Student: The target is a bacterial acetophenone carboxylase-like C-terminal domain-containing protein.

Target sequence: MPDTGNGSTAAQRDVYFGPNKGWASVPVIDRQGLSGEISEGPLIVEEYDSTTVVPPGWNATIDRWSNIILEKVFSS

Starting minibinder: GRVKSVKMKFIANAKRPRIIVRLNGVDEEEAREAIKELLELAKRQRGRRNLEVEVEAEDGDPELARELQELADEILASS

A model of the two together, with the target as the first chain:
Amino acid sequence: MPDTGNGSTAAQRDVYFGPNKGWASVPVIDRQGLSGEISEGPLIVEEYDSTTVVPPGWNATIDRWSNIILEKVFSS
Amino acid sequence: GRVKSVKMKFIANAKRPRIIVRLNGVDEEEAREAIKELLELAKRQRGRRNLEVEVEAEDGDPELARELQELADEILASS
Repeated sequence: MPDTGNGSTAAQRDVYFGPNKGWASVPVIDRQGLSGEISEGPLIVEEYDSTTVVPPGWNATIDRWSNIILEKVFSS
Repeated sequence: GRVKSVKMKFIANAKRPRIIVRLNGVDEEEAREAIKELLELAKRQRGRRNLEVEVEAEDGDPELARELQELADEILASS
């Protein structure tokens, strides 16, 4: 990750999440941006060979084996 | 009450892109909606064309896991 991090006009991408959630402007980060903290969607994790879209209402983390983990928690 | 969740793990360094789905405490409708939401997005993303999915139920309900596996396979098989 460059030292500016997301300081250069952060990449954003418009994503359609269906009729209920609609369009959102979504920040784009790389895998390093998931540095063990929970990140809330909407969010795009872009890697050299793949893209992972985290919808609104989902959380993203990365485990110690470099797997990206998305979780939706249902509260009542 | 216990926390209810659906967790999807995108496996790094897999020969094929692969997701493991784990269900915790969710009912069938909750699980179906979460799986549809995420997999329909995922299959359209770069690097996810030959995505393989495995559904596991943490609470040990193999019949629900099997039904959700079929749903996931249908979503990924549709073009």

Every structure and outcome here comes from prediction, not laboratory measurement.

The first round makes L38M and S79N in the binder. What happens?

Tutor: L38, in the first helix, rests against the target's P55, W58 and L70, while S79 has no lasting contact. The modelled interface improves, and both substitutions enter the running best. M38 keeps the same partners, and binder E37 now leans on target W58. Flexible methionine may fit this hydrophobic patch better, though the pair is not separated.

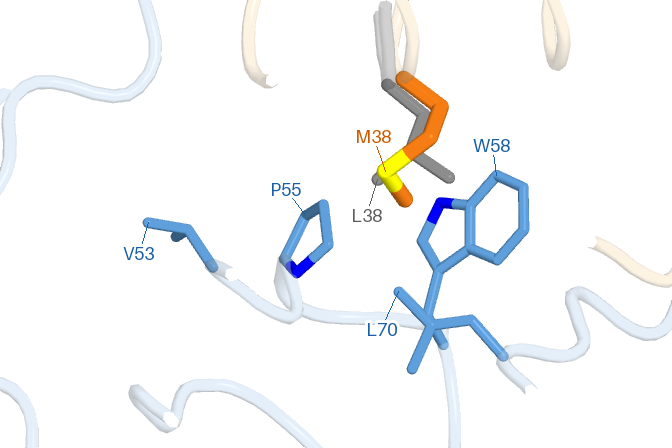
L38M beside target P55, W58 and L70, with the old side chain gray, the new one orange and target residues blue. These views use one predicted model apiece and draw its polar contacts as dashes; a bond that most other predictions lack is treated as absent in the text.

Student: What about V6L with M38L?

Tutor: V6, in the first strand, touches target F74 and forms a backbone hydrogen bond with K72; M38 covers the hydrophobic patch. The pair is predicted to impair binding severely. L6 keeps the bond but trades F74 for target W58, which binder E37 stops packing against. Crowding there is possible, but so is a cost of losing methionine.

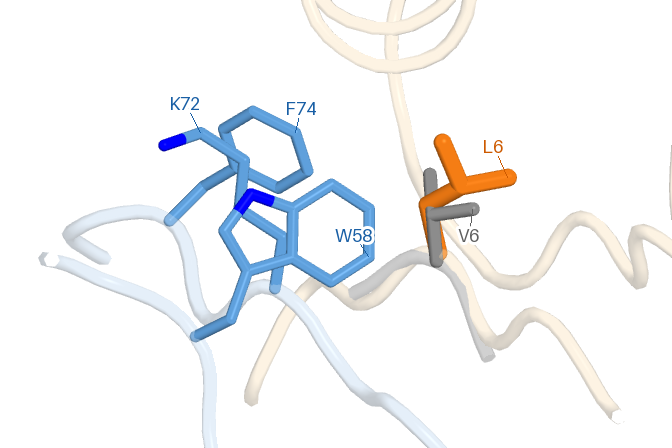
V6L with target W58, K72 and F74.

Student: And S5E with K9H?

Tutor: Both sit in that strand. S5 hydrogen-bonds to target E71 and touches V73, while K9 lies against N67 and I69. The modelled interface deteriorates sharply. Neither replacement holds a contact, and binder F10 and A12 lose some of theirs. Glutamate may be repelled by target E71.

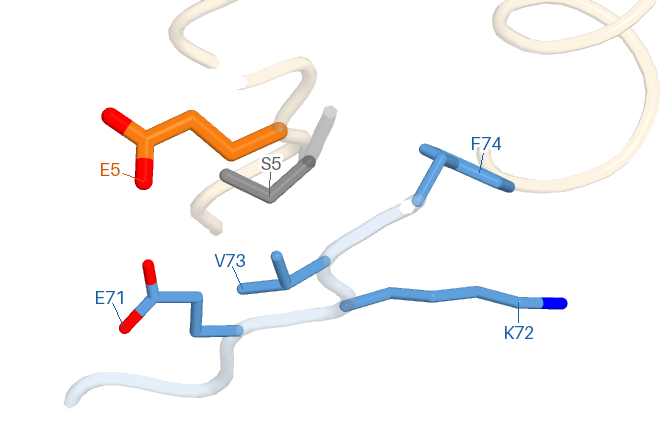
S5E near target E71 and V73.

Student: How do K9P and Q45V fare?

Tutor: K9 meets target N67 and I69, and Q45, in a loop, meets T51 and V53. Together they are computed to be very unfavorable. V45 touches target V15 and V53, P9 loses its partners, and binder F10 slips off target T52 and I68. Proline plausibly distorts the strand, though valine may share the blame.

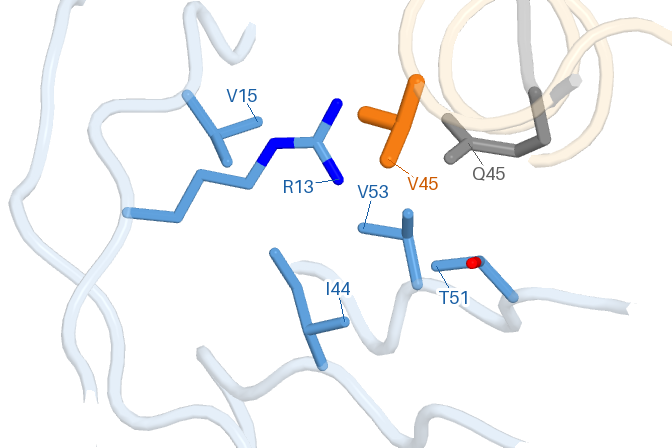
Q45V among target V15, T51 and V53.

Student: What of E30A with Q45M?

Tutor: E30, in the first helix, touches target F74, and Q45 lies on T51 and V53. Predicted binding is greatly impaired. A30 still reaches F74, but M45 retains only V53. Binder K9 gains a salt bridge to target D63, while binder F10 and A12 lose contacts. That loosening may matter, but neither substitution clearly explains it.

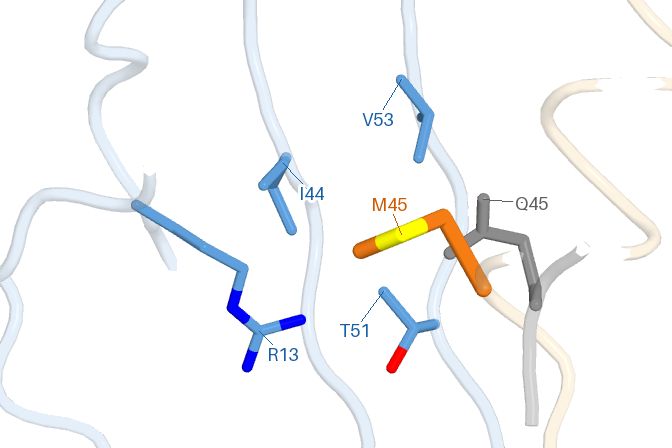
Q45M near target T51 and V53.

Student: What follows from S5V and V26K?

Tutor: S5 engages target E71 and V73, and loop residue V26 touches F74. There is a large deterioration in the modelled interface. The binder shifts: K26 still meets F74, but V5 loses contact, binder K4 and V6 lose their backbone bonds, and binder I20 pairs with target L70. Removing serine's hydroxyl or putting charge beside an aromatic ring could each upset the original arrangement.

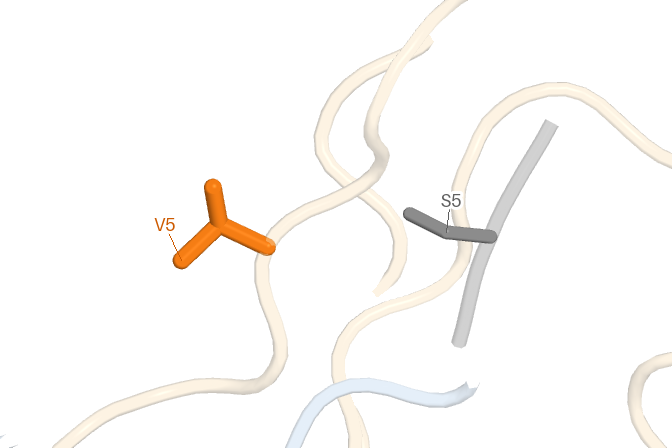
S5V, with the old binder overlaid on the new pose and no target residue near enough to draw.

Student: What does K4R do alone?

Tutor: K4, in the first strand, pairs with target F74's backbone and rests against that residue. This substitution is predicted to improve binding and joins the running best. R4 preserves both interactions, touches target S76 and hydrogen-bonds to the backbone of S75. Arginine's longer reach and broad hydrogen-bonding group probably secure the target's tail.

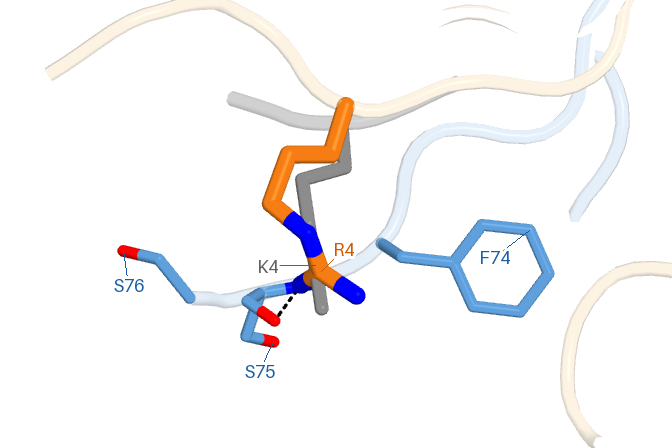
R4 replacing lysine (K4R) beside target F74, S75 and S76.

Student: And R4D with E30S?

Tutor: R4 holds target F74, S75 and S76, and E30 touches F74. The combination is computed to be strongly unfavorable. S30 still meets F74, but D4 keeps only the backbone bond, and binder E33 loses a salt bridge to target K72. Aspartate is probably too short to replace arginine, although E30S may contribute.

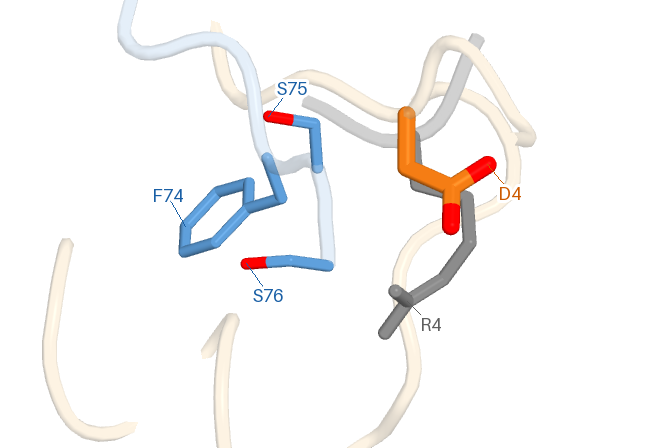
R4D with target F74, S75 and S76.

Student: What about V26A?

Tutor: V26 sits against target F74. The modelled interface deteriorates. A26 no longer reaches the ring reliably, suggesting that valine's extra nonpolar bulk is useful here.

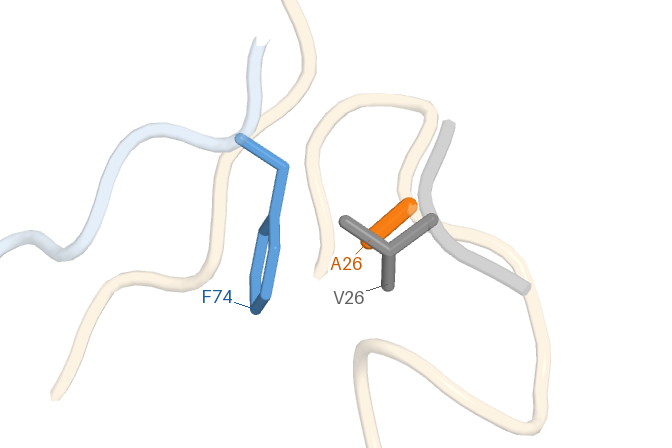
V26A beside target F74.

Student: How about K9Y with I11V?

Tutor: K9 touches target N67 and I69, while I11, in the following loop, only grazes N67. The pair is computed to be favorable, and the running best takes both. Y9 rests on I69 alone, V11 still just brushes N67, and binder L41 leaves target F17. Tyrosine suits strands and may cover isoleucine well, but the contacts offer no clear explanation, and either substitution could be responsible.

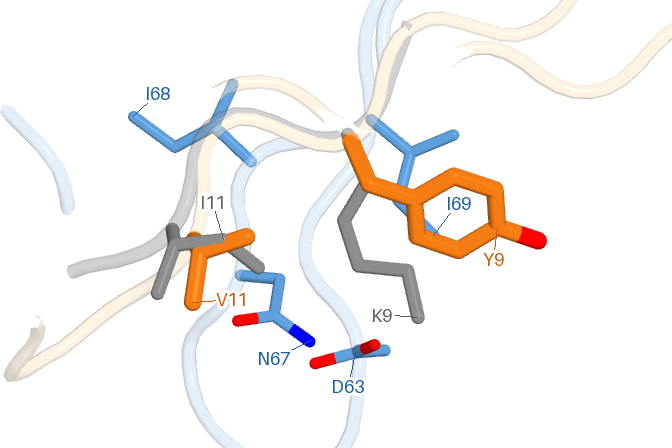
K9Y and I11V near target N67 and I69.

Student: What happens with V3R and S78A?

Tutor: V3, just before the first strand, touches target V73; S78 has no regular partner. Predicted binding is about the same, so the running best stands. R3 keeps V73 and adds a salt bridge to target E71, while A78 stays out of contact.

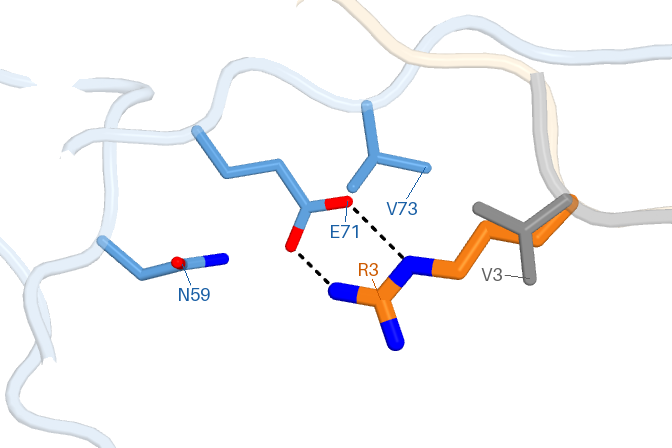
V3R with target E71 and V73.

Student: And V3R by itself?

Tutor: Starting again from valine against target V73, the modelled interface holds level. The bridge to target E71 reappears, so S78A seems not to have masked a gain. Water may compete well enough for these charges that pairing them adds little.

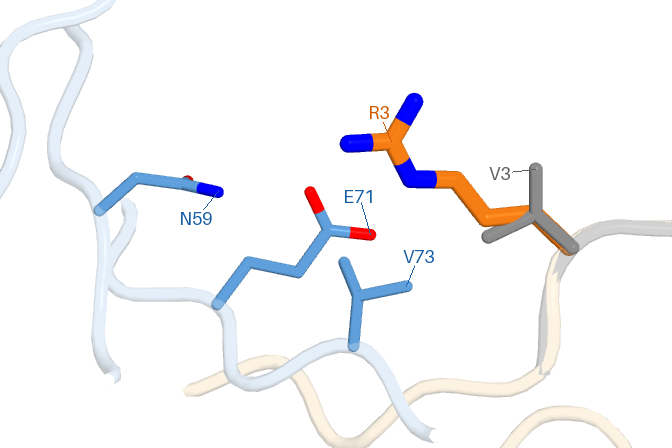
V3R alone, near target E71 and V73.

Student: What if Q45F accompanies V3R?

Tutor: Q45 touches target T51 and V53, and V3 touches V73. The pair is computed to be neutral and is not kept. R3 bridges as before, and F45 extends its contacts to target R13 and V15. However, binder R46 loses its salt bridge to target E46 and its bonds to the E47 and Y48 backbone. The extra packing may be offset by those losses.

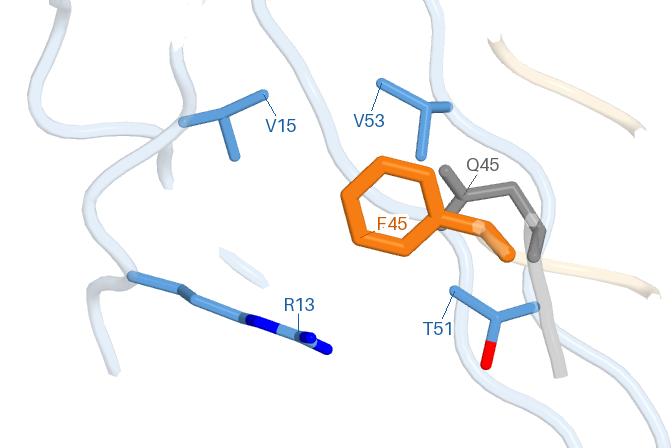
Q45F among target R13, V15, T51 and V53.

Student: What does S5N do?

Tutor: S5 hydrogen-bonds to target E71 and touches V73. Predicted binding hardly changes, and serine stays. N5 reproduces those contacts, which neither glutamate nor valine did in their paired rounds. A small, uncharged hydrogen-bond donor seems to suit this spot.

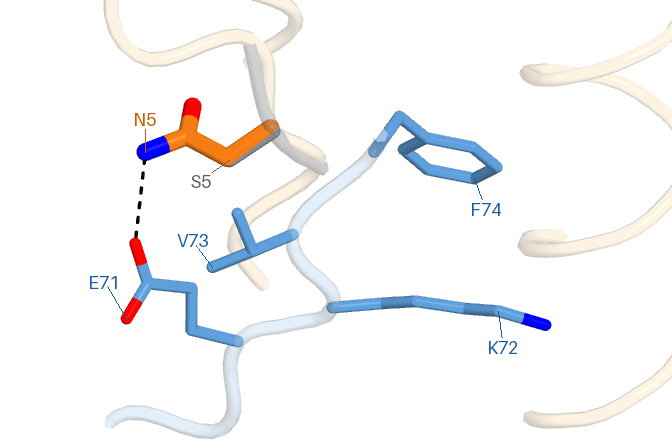
S5N beside target E71 and V73.

Student: And M38V?

Tutor: M38 spans target P55, W58 and L70. The modelled interface is about as good as before, leaving the running best in place. V38 reaches only W58, but binder V6 now touches that ring too, and binder L41 swaps target V53 for F17. Neighbors may compensate for the smaller side chain.

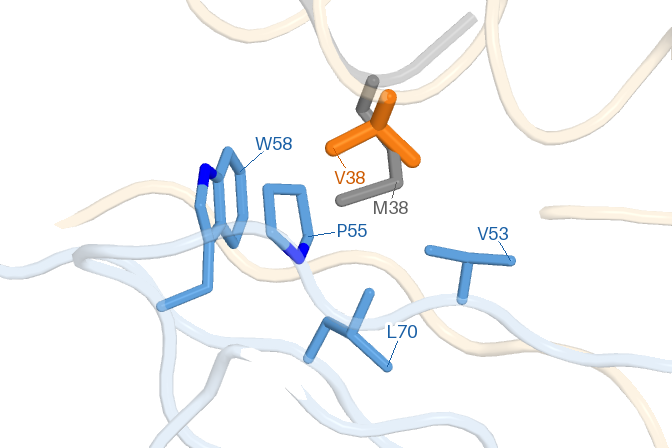
M38V with target P55, W58 and L70.

Student: What about M38V with L51I?

Tutor: M38 covers that same patch, and binder L51, in a loop, has no persistent contact. The computed effect is neutral, and neither is adopted. V38 again keeps only target W58, and I51 gains no partner. Binder S5 and R46 lose polar contacts, while binder R44 bonds to target Y16's backbone, perhaps balancing them.

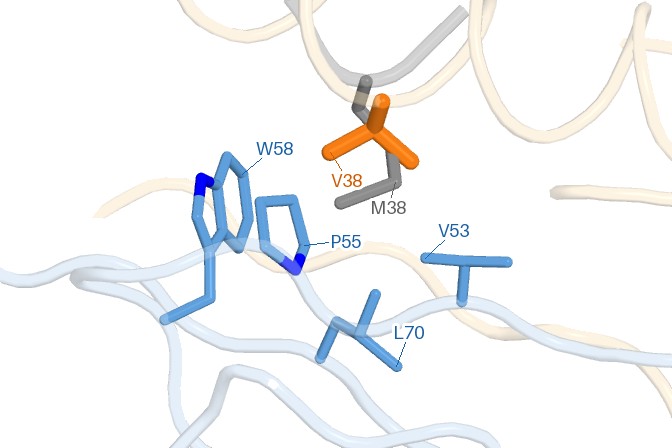
M38V, from the round with L51I, near target P55, W58 and L70.

Student: How do R4N and M38L fare?

Tutor: R4 engages target F74, S75 and S76, and M38 engages P55, W58 and L70. They are predicted to impair binding heavily. N4 retains just its backbone bond, and L38 loses W58. Weaker packing at both sites is a likely cause, but their shares are unknown.

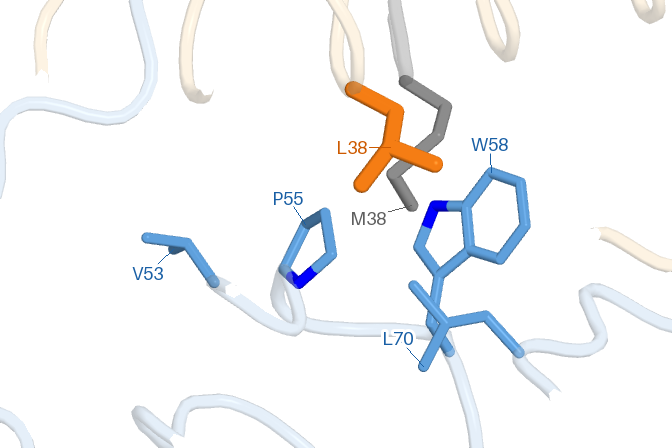
M38L beside target P55, W58 and L70.

Student: Which design is best overall?

Tutor: It carries K4R, K9Y, I11V, L38M and S79N, and its modelled interface is confidently predicted and much improved over the start.

Best design: GRVRSVKMYFVANAKRPRIIVRLNGVDEEEAREAIKEMLELAKRQRGRRNLEVEVEAEDGDPELARELQELADEILASN

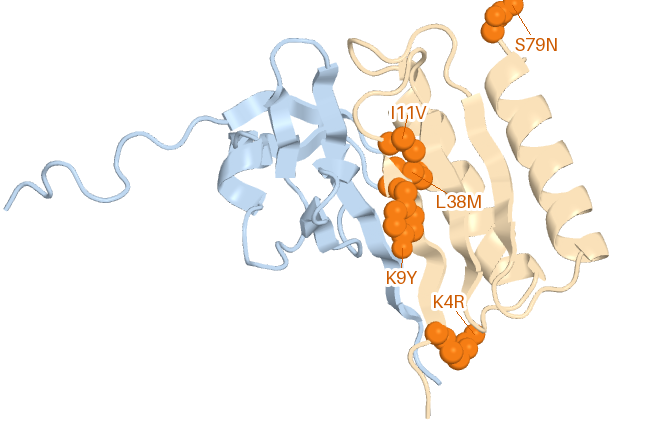
The final complex, with the target pale blue, the binder pale orange and side chains that differ from the start as orange spheres.

Student: What does this target want from a binder?

Tutor: The predictions favor a strand whose positions 4, 6, 8 and 10 pair with the backbone of target F74, K72, L70 and I68. On the binder, they favor arginine at 4, a small neutral donor at 5, and valine at 26 against target F74. Tyrosine at 9, accompanied by valine at 11, suits target I69. Methionine or valine at 38 serves the patch around target W58.

Binder F10 against target T52, I68 and L70, E37 bridging to target K21 and K72, and R46 bonding around target E46 also carry the modelled interface, though none is varied.

The predictions argue against shrinking position 26. Less certainly, since the evidence comes from pairs, they disfavor short side chains at 4, glutamate or valine at 5, proline or histidine at 9, and a return to leucine at 38. Extra contacts at 3 or 45 bring no predicted gain.